# Mutating an antibody Fv against nucleoid-associated protein SAMN00768000_1079

The surface this Fv covered on the bacterial nucleoid-associated protein SAMN00768000_1079 was mostly helical and rich in charged residues, with a short stretch of strand at one side. Every structure and binding outcome here came from computation rather than measurement.

Target: MGFNANNMQKMMKQVQKMQQDMARVQEELQHEMVEVETGGVVKAVFNGHGEIQSITIQPEAVDPSDVEMLQDLILAAVREGQKKSQELASSRLNDVTKGMNLPNIPGLM

Starting Fv: VH: QITLKESGPTLVKPTQTLTLTCTVSGFSLTDYRVHWIRQPPGKALEWLGVIASHGSYIYNAAFMSRLTITKDNSKNQVVLTMNNMDPVDTATYYCARSENPDYHFDYWGQGTLVTVSS VL: DIQMTQSPSSLSASVGDRVTITCKASQDIGWDLAWYQQKPGKAPKLLIYDADFLETGVPDRFSGSGYGTDFTFTISSLQPEDIATYFCQQDSRRPLTFGQGTKLEIK

Folding the sequences together gives this model.
């Protein structure tokens, strides 16, 4: 009785913990920041949900006679930031599932 | 074999900027998160923030206006910068690691006491 | 922020006694509680994580239990080397928060 009941109780805790960890990671990603910088002059910050939080442009990057260079630097920062944000989210979710030996219980996964 | 060690000034004047360095050994900063935590004399520990293995960060909202955590993976260093120090910031400062997805701290540095006074 | 209220703040006990310390969270934190031991002048040492899992290398006289808001830490038979301050920590939500600690002394 105790051995089989004890194993089931431990497995159910592991599943509940994994579900709690998944929910926690989703909430944390909103407040977890990645930073990117292009050309030494454009910096962007994204959260783990792919939302841009800030953009900072050094004054020396602003040249009215070369708007295309500024646009290119900004576009590069935004693209890299979105990519890093997606990688962050995927990595965090993978770490939660990879760290647990989940039972093969139909309908639970 | 796994160690973390805090270094930096032990005395800081009010309004000055504190910079502390955590030097790690026995593990890679690309594999683990490093946190900064402080303990004011006679009070509970306070979590300041974390820098993750990939360089992302989360700061405690109470400190985020004056707090920056950065790292250099090749130097095995995590740096805490805290602006506008005040005597209430007198505390022992620790760095500690955690592994994803957990936020409990399996290894801590020895701590460094920082006194903020005129 | 989740407030962690720890009780008692200090405790005197004899070698061999069963010691119990409690920690109460101001919100439901599920299993997300750790217990630490801190000796004077030393860094904290992790004893228990996820409420009741014993960290590797920690003696089995230490145990934890609880779920939700009410948690208990137990030393089944106090040893002289267990003199320390013990504190809980929640890792359910940011900011991470700690109890103020329980100072444990020999009677």
């Amino acid at each position: 009785m105790g051995f089989n009941a004890n194993n089931m109780q431990k497995m159910m805790k592991q599943v509940q913990k994994m579900q709690q960890d998944m929910a926690r990671v989703q909430e944390e990603l909103q407040h977890e920041m990645v930073e990117v910088e292009t050309g030494g002059v454009v910096k962007a910050v994204f959260n783990g949900h792919g939302e841009i939080q800030s953009i900072t442009i050094q004054p020396e990057a602003v040249d009215p006679s070369d708007v295309e260079m500024l646009q290119d630097l900004i576009l590069a920062a935004v693209r890299e930031g979105q990519k890093k944000s997606q990688e962050l989210a995927s990595s965090r979710l993978n770490d939660v599932t990879k760290g647990m030996n989940l039972p093969n219980i139909p309908g639970l996964m | 074999q796994i160690t973390l060690k805090e270094s930096g000034p032990t005395l800081v004047k009010p309004t000055q900027t504190l910079t502390l360095t955590c030097t790690v050994s026995g593990f890679s900063l690309t594999d683990y998160r490093v946190h900064w935590i402080r303990q004011p004399p006679g009070k509970a520990l306070e979590w300041l923030g974390v820098i993750a293995s990939h360089g992302s960060y989360i700061y405690n909202a109470a400190f985020m206006s004056r707090l920056t955590i950065t790292k250099d993976n090749s130097k095995n260093q995590v740096v805490l910068t805290m602006n506008n120090m005040d005597p209430v910031d007198t505390a022992t400062y620790y760095c500690a690691r955690s592994e994803n997805p957990d936020y409990h701290f399996d290894y801590w540095g020895q701590g460094t006491l920082v006194t903020v006074s005129s | 922020d989740i407030q962690m209220t720890q009780s008692p703040s200090s405790l005197s006990a004899s070698v061999g006694d069963r010691v119990t310390i409690t920690c109460k969270a101001s919100q439901d934190i599920g299993w997300d509680l750790a217990w630490y031991q801190q000796k004077p002048g030393k860094a904290p040492k992790l004893l228990i994580y996820d409420a009741d899992f014993l960290e590797t290398g920690v003696p089995d006289r230490f145990s934890g239990s609880g779920y939700g808001t009410d948690f208990t830490f137990t030393i089944s038979s106090l040893q002289p080397e267990d003199i320390a301050t013990y504190f809980c920590q929640q890792d359910s939500r940011r900011p991470l928060t700690f109890g103020q600690g329980t100072k444990l002394e020999i009677k």

HC and LC mark the binder's heavy and light chains, and numbering is sequential along each chain rather than by an antibody scheme. Initially, the LC lay along the target helix from K13 to E28, HC CDR2 met target E32 and M33, and HC CDR3 reached from target R24 across to D95. Each trial was made on the running best.

## Trial 1: HC P101S, LC F53D

This variant seemed, in the prediction, to bind more strongly than the starting design. LC F53 had rested against target K13, and aspartate made a salt bridge there, plausibly a better match for lysine. HC S101 kept proline's backbone hydrogen bond to target R24 but lost its contact with V96. Neither mutation was tested alone, and both were carried forward.

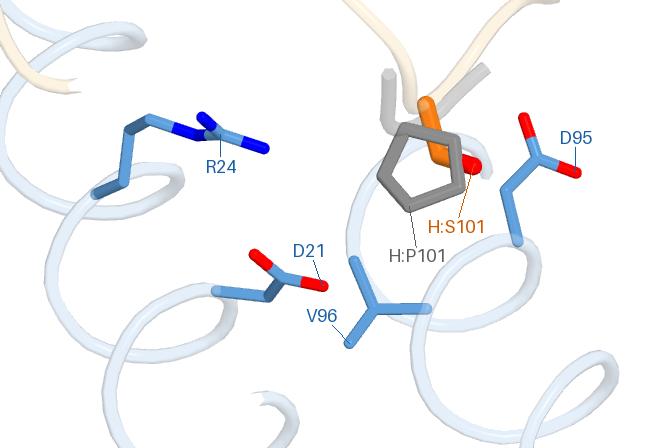
HC P101S near target R24, D95 and V96, with the old side chain gray, the new one orange and target residues blue. Each close-up shows one of several predicted models, with close polar atoms joined by dashes; the description keeps to bonds found in a majority of the models.

## Trial 2: LC W31D

LC W31D, compared with the running best, was predicted to reduce affinity. Tryptophan had covered target K13 and K17 and hydrogen-bonded to Q16 and, through its backbone, Q20. Aspartate offered only a salt bridge to K17, and neighboring hydrogen bonds to Q20 disappeared too. The charge pair apparently could not repay those losses.

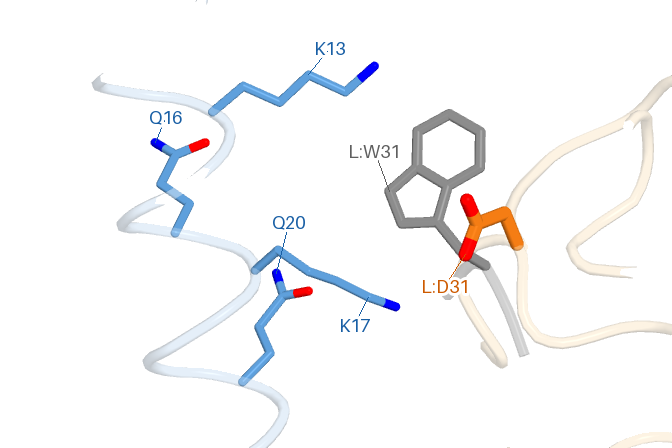
LC W31D beside target K13, Q16, K17 and Q20.

## Trial 3: HC S56N, LC D32G, LC D53N

If I had to sum up this prediction briefly, it'd be far worse. HC N56 retained serine's contacts with target E32 and L88. LC D32G, however, removed salt bridges to target K17 and R24, and LC D53N turned the K13 bridge into a hydrogen bond. Losing negative charge opposite this basic patch was the likeliest cause.

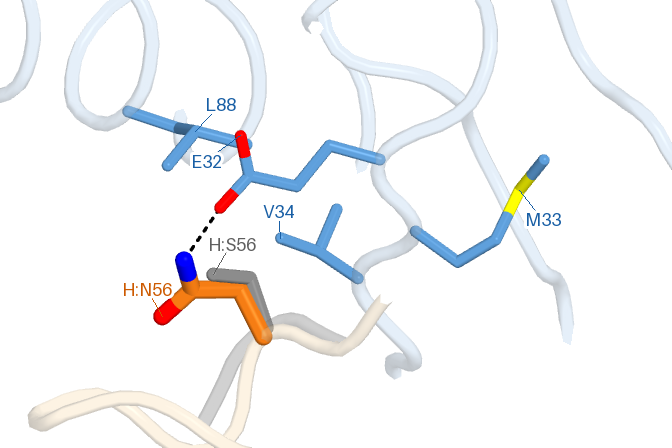
HC S56N with target E32, M33 and L88.

## Trial 4: HC Y57L, LC W31Y, LC D50M

This variant was expected to lose a great deal of affinity. HC Y57 had paired backbone to backbone with target M33, whereas leucine held no lasting contact. LC Y31 kept only the contact with target K13, and LC M50 lay against K13 and K17 without aspartate's salt bridge. The binder also shifted on the target, making blame hard to assign.

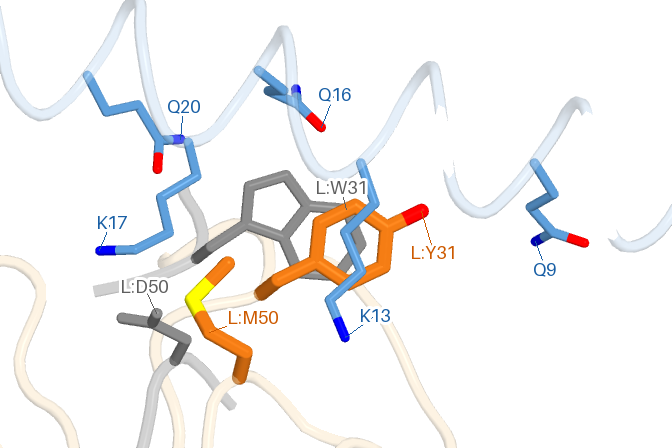
LC W31Y and D50M among target K13, Q16, K17 and Q20.

## Trial 5: LC D91G, LC S92G, LC R94L

Here the modelled bond with the target was stronger than in the running best. LC G91 gave up a salt bridge to target R24 but kept the backbone hydrogen bond, while LC position 92 stayed marginal. LC L94 settled against target E28, which arginine had only grazed, and HC Y103 gained contacts with target R24 and R92. Closer packing may have outweighed the lost bridge. All three mutations were carried forward.

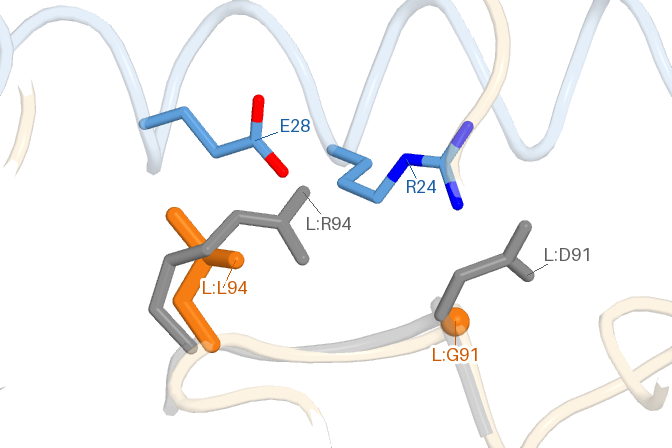
LC R94L and D91G beside target R24 and E28.

## Trial 6: HC S56D, LC G30S, LC D52S

The prediction suggested that this variant bound far less strongly. HC S56 had hydrogen-bonded to target E32, and aspartate put a negative charge beside that acid instead. LC D52S removed a salt bridge to target K13. Both probably cost more than LC S30 earned by hydrogen-bonding to target Q20.

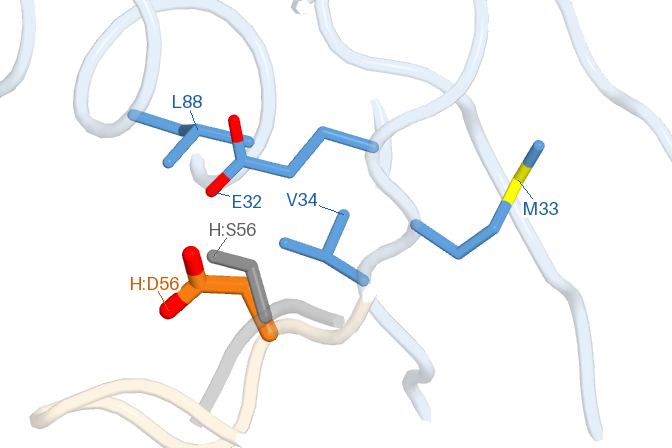
HC S56D with target E32, M33 and L88.

## Trial 7: HC N100H

HC N100H was predicted to preserve affinity. Histidine leaned on target D95 as asparagine had, so the ring appeared to add little. The running best stayed unchanged.

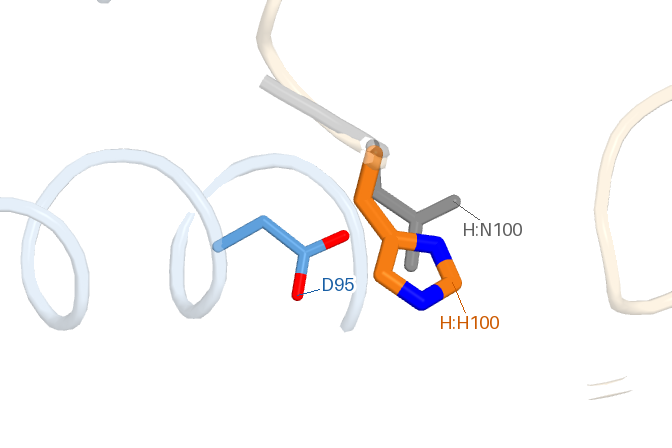
HC N100H next to target D95.

## Trial 8: HC I58R, LC D32Q, LC G92W

In short, the computed verdict was much worse. LC Q32 replaced salt bridges to target K17 and R24 with hydrogen bonds to D21 and R24. HC R58 touched target H31 rather than E32. LC W92 added contact with target Q20 and R24, but LC L94 came off E28. As in trial 3, losing the charge of LC D32 was one plausible cause.

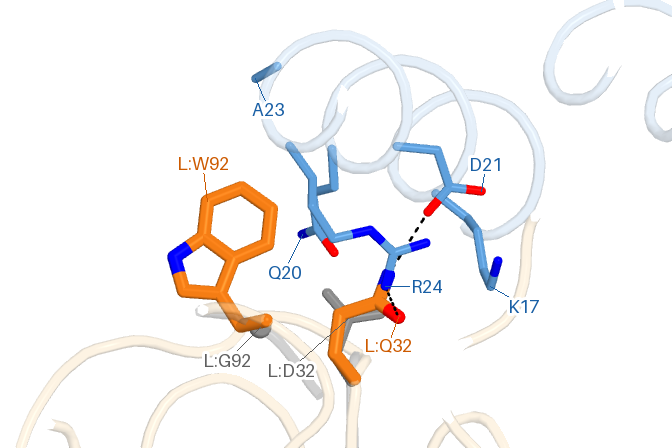
LC D32Q and G92W near target K17, Q20, D21 and R24.

## Trial 9: HC A52Y, LC L94H

This variant was expected to lose affinity. HC Y52 reached target E28, E32 and R92, where alanine had only skimmed E32. LC H94 stayed on target E28 and added a hydrogen bond to R24. Meanwhile HC N100 and S101 left target D95, and LC D32 lost its R24 bridge, so the new contacts may have displaced more useful ones.

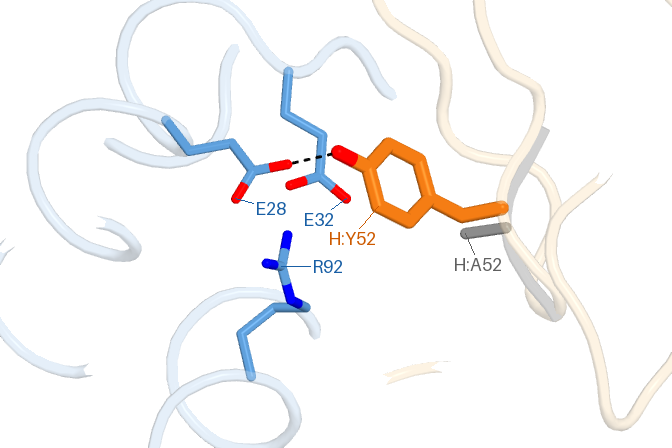
HC A52Y among target E28, E32 and R92.

## Trial 10: LC D53R, LC G92K

With this pair, modelled binding was weaker than in the running best. LC R53 lost aspartate's salt bridge to target K13 and found no stable partner, while LC K92, like glycine, hardly reached target R24. Extra positive charge probably suited this basic stretch poorly, despite a new bridge from LC R93 to target E27.

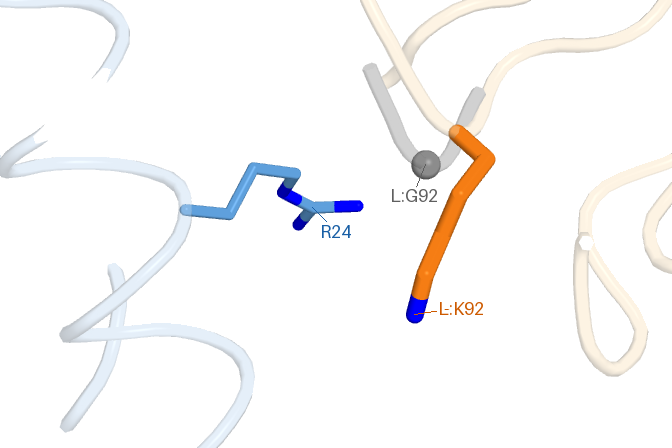
LC G92K near target R24.

## Trial 11: HC S101R, HC Y103R

This variant seemed, by computation, to bind about as strongly as the running best. HC R101 kept contact with target D95, reached G99 and bridged to D21. HC R103 bridged to target E28, but lost tyrosine's hydrogen bond to R92 and sat near the positive R24. Gains and penalties may have cancelled, and neither mutation was kept.

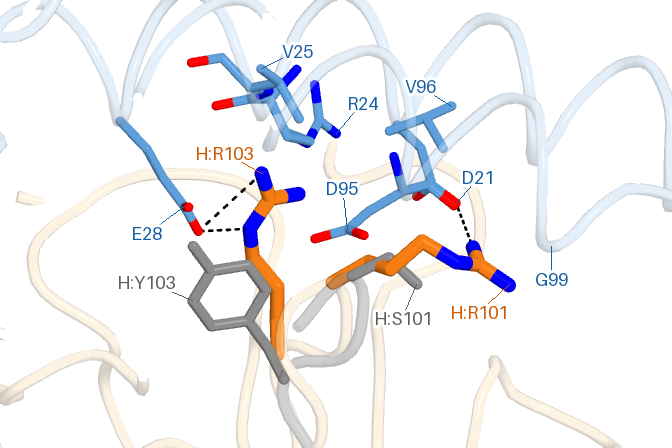
HC S101R and Y103R with target D21, R24, E28, D95 and G99.

## Trial 12: HC Y103W

Compared with the running best, HC Y103W was predicted to leave affinity about level. Tryptophan still lay against target E28 and hydrogen-bonded to it, but dropped the R24 and R92 contacts, which suggested that those were dispensable. It was not adopted.

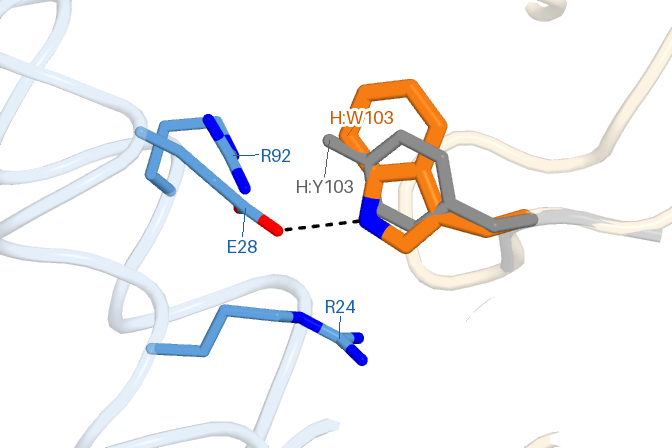
HC Y103W among target R24, E28 and R92.

## Trial 13: HC A52L, HC I58R, LC G92N

My short summary of this prediction would be far worse. HC L52 pressed against target E32, HC R58 exchanged E32 for H31, and HC S56 lost its hold on E32. LC N92 remained peripheral. Disturbing the fit around target E32 looked the most likely explanation.

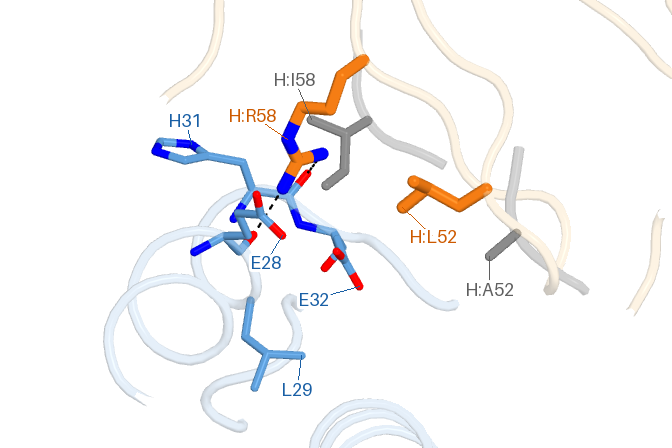
HC I58R and A52L near target E28, H31 and E32.

## Trial 14: HC Y57L, HC Y103N, LC L94Y

This variant was expected to lose affinity by a wide margin. HC L57 again lost the backbone pairing with target M33. HC N103 gave up tyrosine's contacts and merely brushed target R24, while LC Y94 added contact with R24 and a hydrogen bond to E28. HC Y57L, shared with trial 4, was a suspect, though it was not isolated.

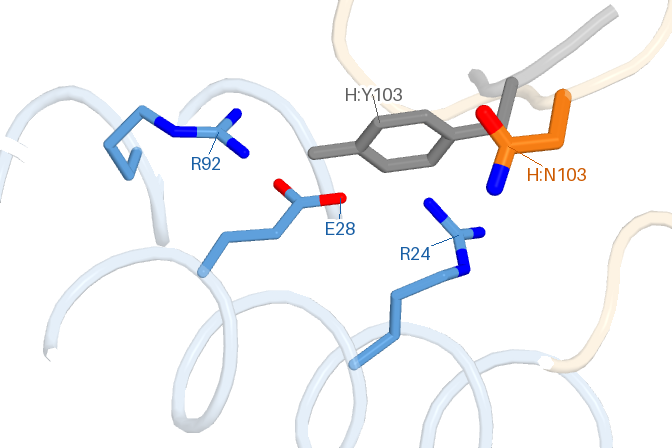
HC Y103N with target R24, E28 and R92.

## Trial 15: HC Y103N

With HC Y103N alone, the modelled bond with the target was stronger than in the running best. Asparagine retained only the hydrogen bond to target E28, but HC Y57 gained contact with target E35, and HC S101 regained its backbone hydrogen bond to R24. The smaller side chain may have let the loops settle better. It was carried forward, and the result suggested that trial 14's loss came from the other mutations or the combination.

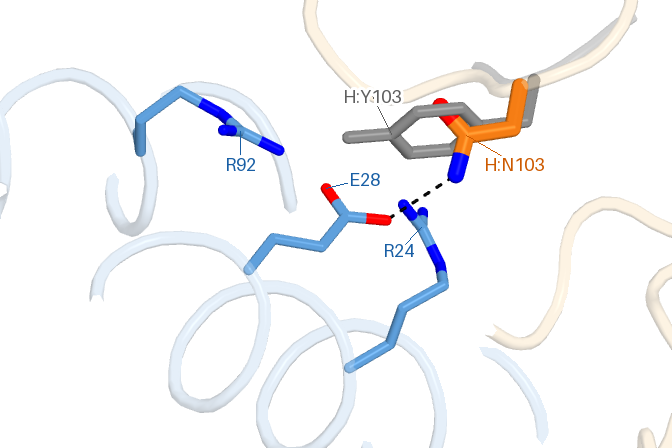
HC Y103N beside target R24, E28 and R92.

## Trial 16: HC A52S

HC A52S appeared, in the prediction, to bind about as strongly as the running best. Serine, like alanine, only grazed target E32, and its hydroxyl found no target partner. It was not kept.

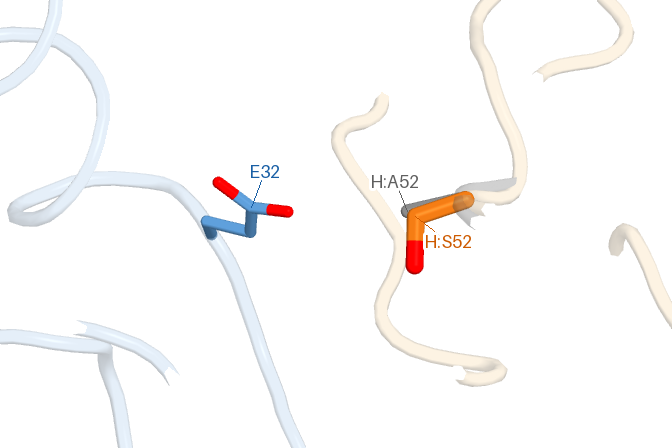
HC A52S next to target E32.

## Trial 17: HC R33W, LC W31P, LC D50S

These mutations together were predicted to preserve affinity. HC R33 had sat near the like-charged target R92, and tryptophan lay against that arginine instead. LC P31 and S50 surrendered most of their predecessors' contacts from target K13 to Q20, while HC S101 gained hydrogen bonds to target R92 and D95. HC gains may have offset LC losses, and the running best stood.

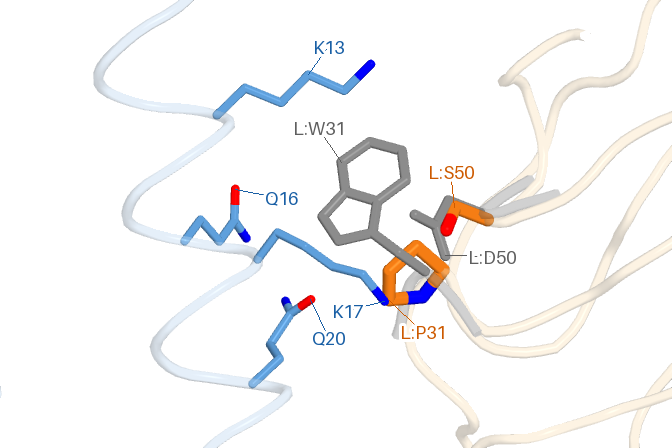
LC W31P and D50S near target K13, Q16, K17 and Q20.

## Trial 18: LC G30A

LC G30A was expected to keep the affinity of the running best. Alanine, like glycine, scarcely met target Q20. LC W31 lost its hydrogen bonds to target Q16 and Q20, so the contacts did not explain the level result. The mutation was not adopted.

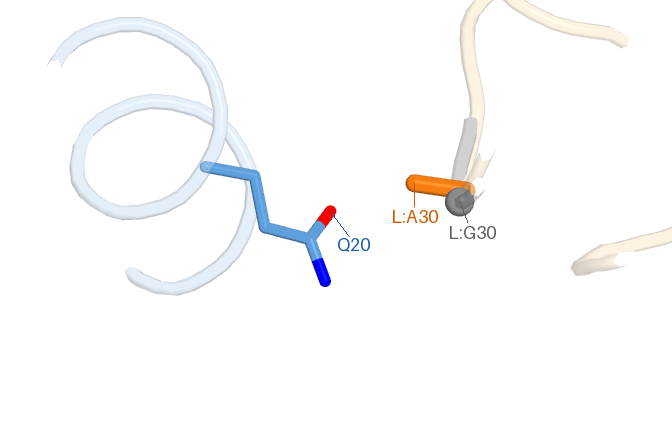
LC G30A next to target Q20.

## The overall best design

The trial 15 design was best, with a confidently modelled interface and predicted binding far better than at the start. It carried HC P101S and Y103N with LC F53D, D91G, S92G and R94L.

Final Fv: VH: QITLKESGPTLVKPTQTLTLTCTVSGFSLTDYRVHWIRQPPGKALEWLGVIASHGSYIYNAAFMSRLTITKDNSKNQVVLTMNNMDPVDTATYYCARSENSDNHFDYWGQGTLVTVSS VL: DIQMTQSPSSLSASVGDRVTITCKASQDIGWDLAWYQQKPGKAPKLLIYDADDLETGVPDRFSGSGYGTDFTFTISSLQPEDIATYFCQQGGRLPLTFGQGTKLEIK

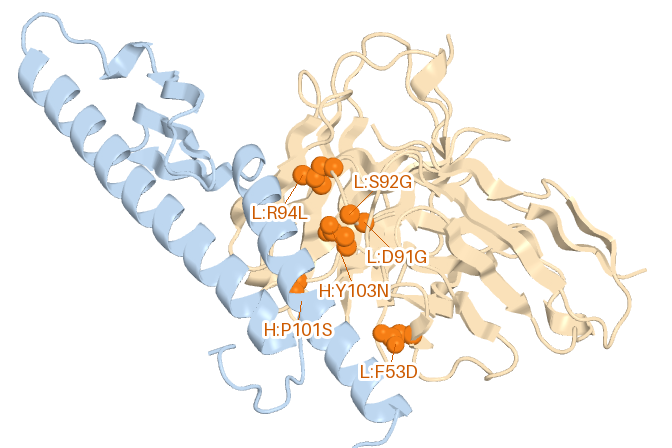
The final complex, with the target pale blue, the binder pale orange and side chains that differ from the start as orange spheres.

## What this target wants from a binder

The predictions favored aspartates at LC 32, 50, 52 and 53, facing target K13, K17 and R24. Beside them, LC 31 did better as a broad tryptophan than as another acid, although losing LC W31 and D50 was tolerated alongside HC R33W.

Near the strand, they favored a neutral hydrogen-bonding residue at HC 56 and isoleucine at HC 58 against target E32, with HC Y57 pairing its backbone with target M33. Around target R24 and E28, they preferred asparagine at HC 103, the only gain isolated to one mutation. Serine at HC 101, glycines at LC 91 and 92, and leucine at LC 94 were favored as parts of groups.

Mostly through combined mutations, the predictions argued against neutralizing LC D32, reversing the charge at LC 53, placing an acid at HC 56, or using bulky residues at HC 52, leucine at HC 57 or arginine at HC 58. Overall they favored matching charges and leaving neighboring contacts intact over adding larger side chains.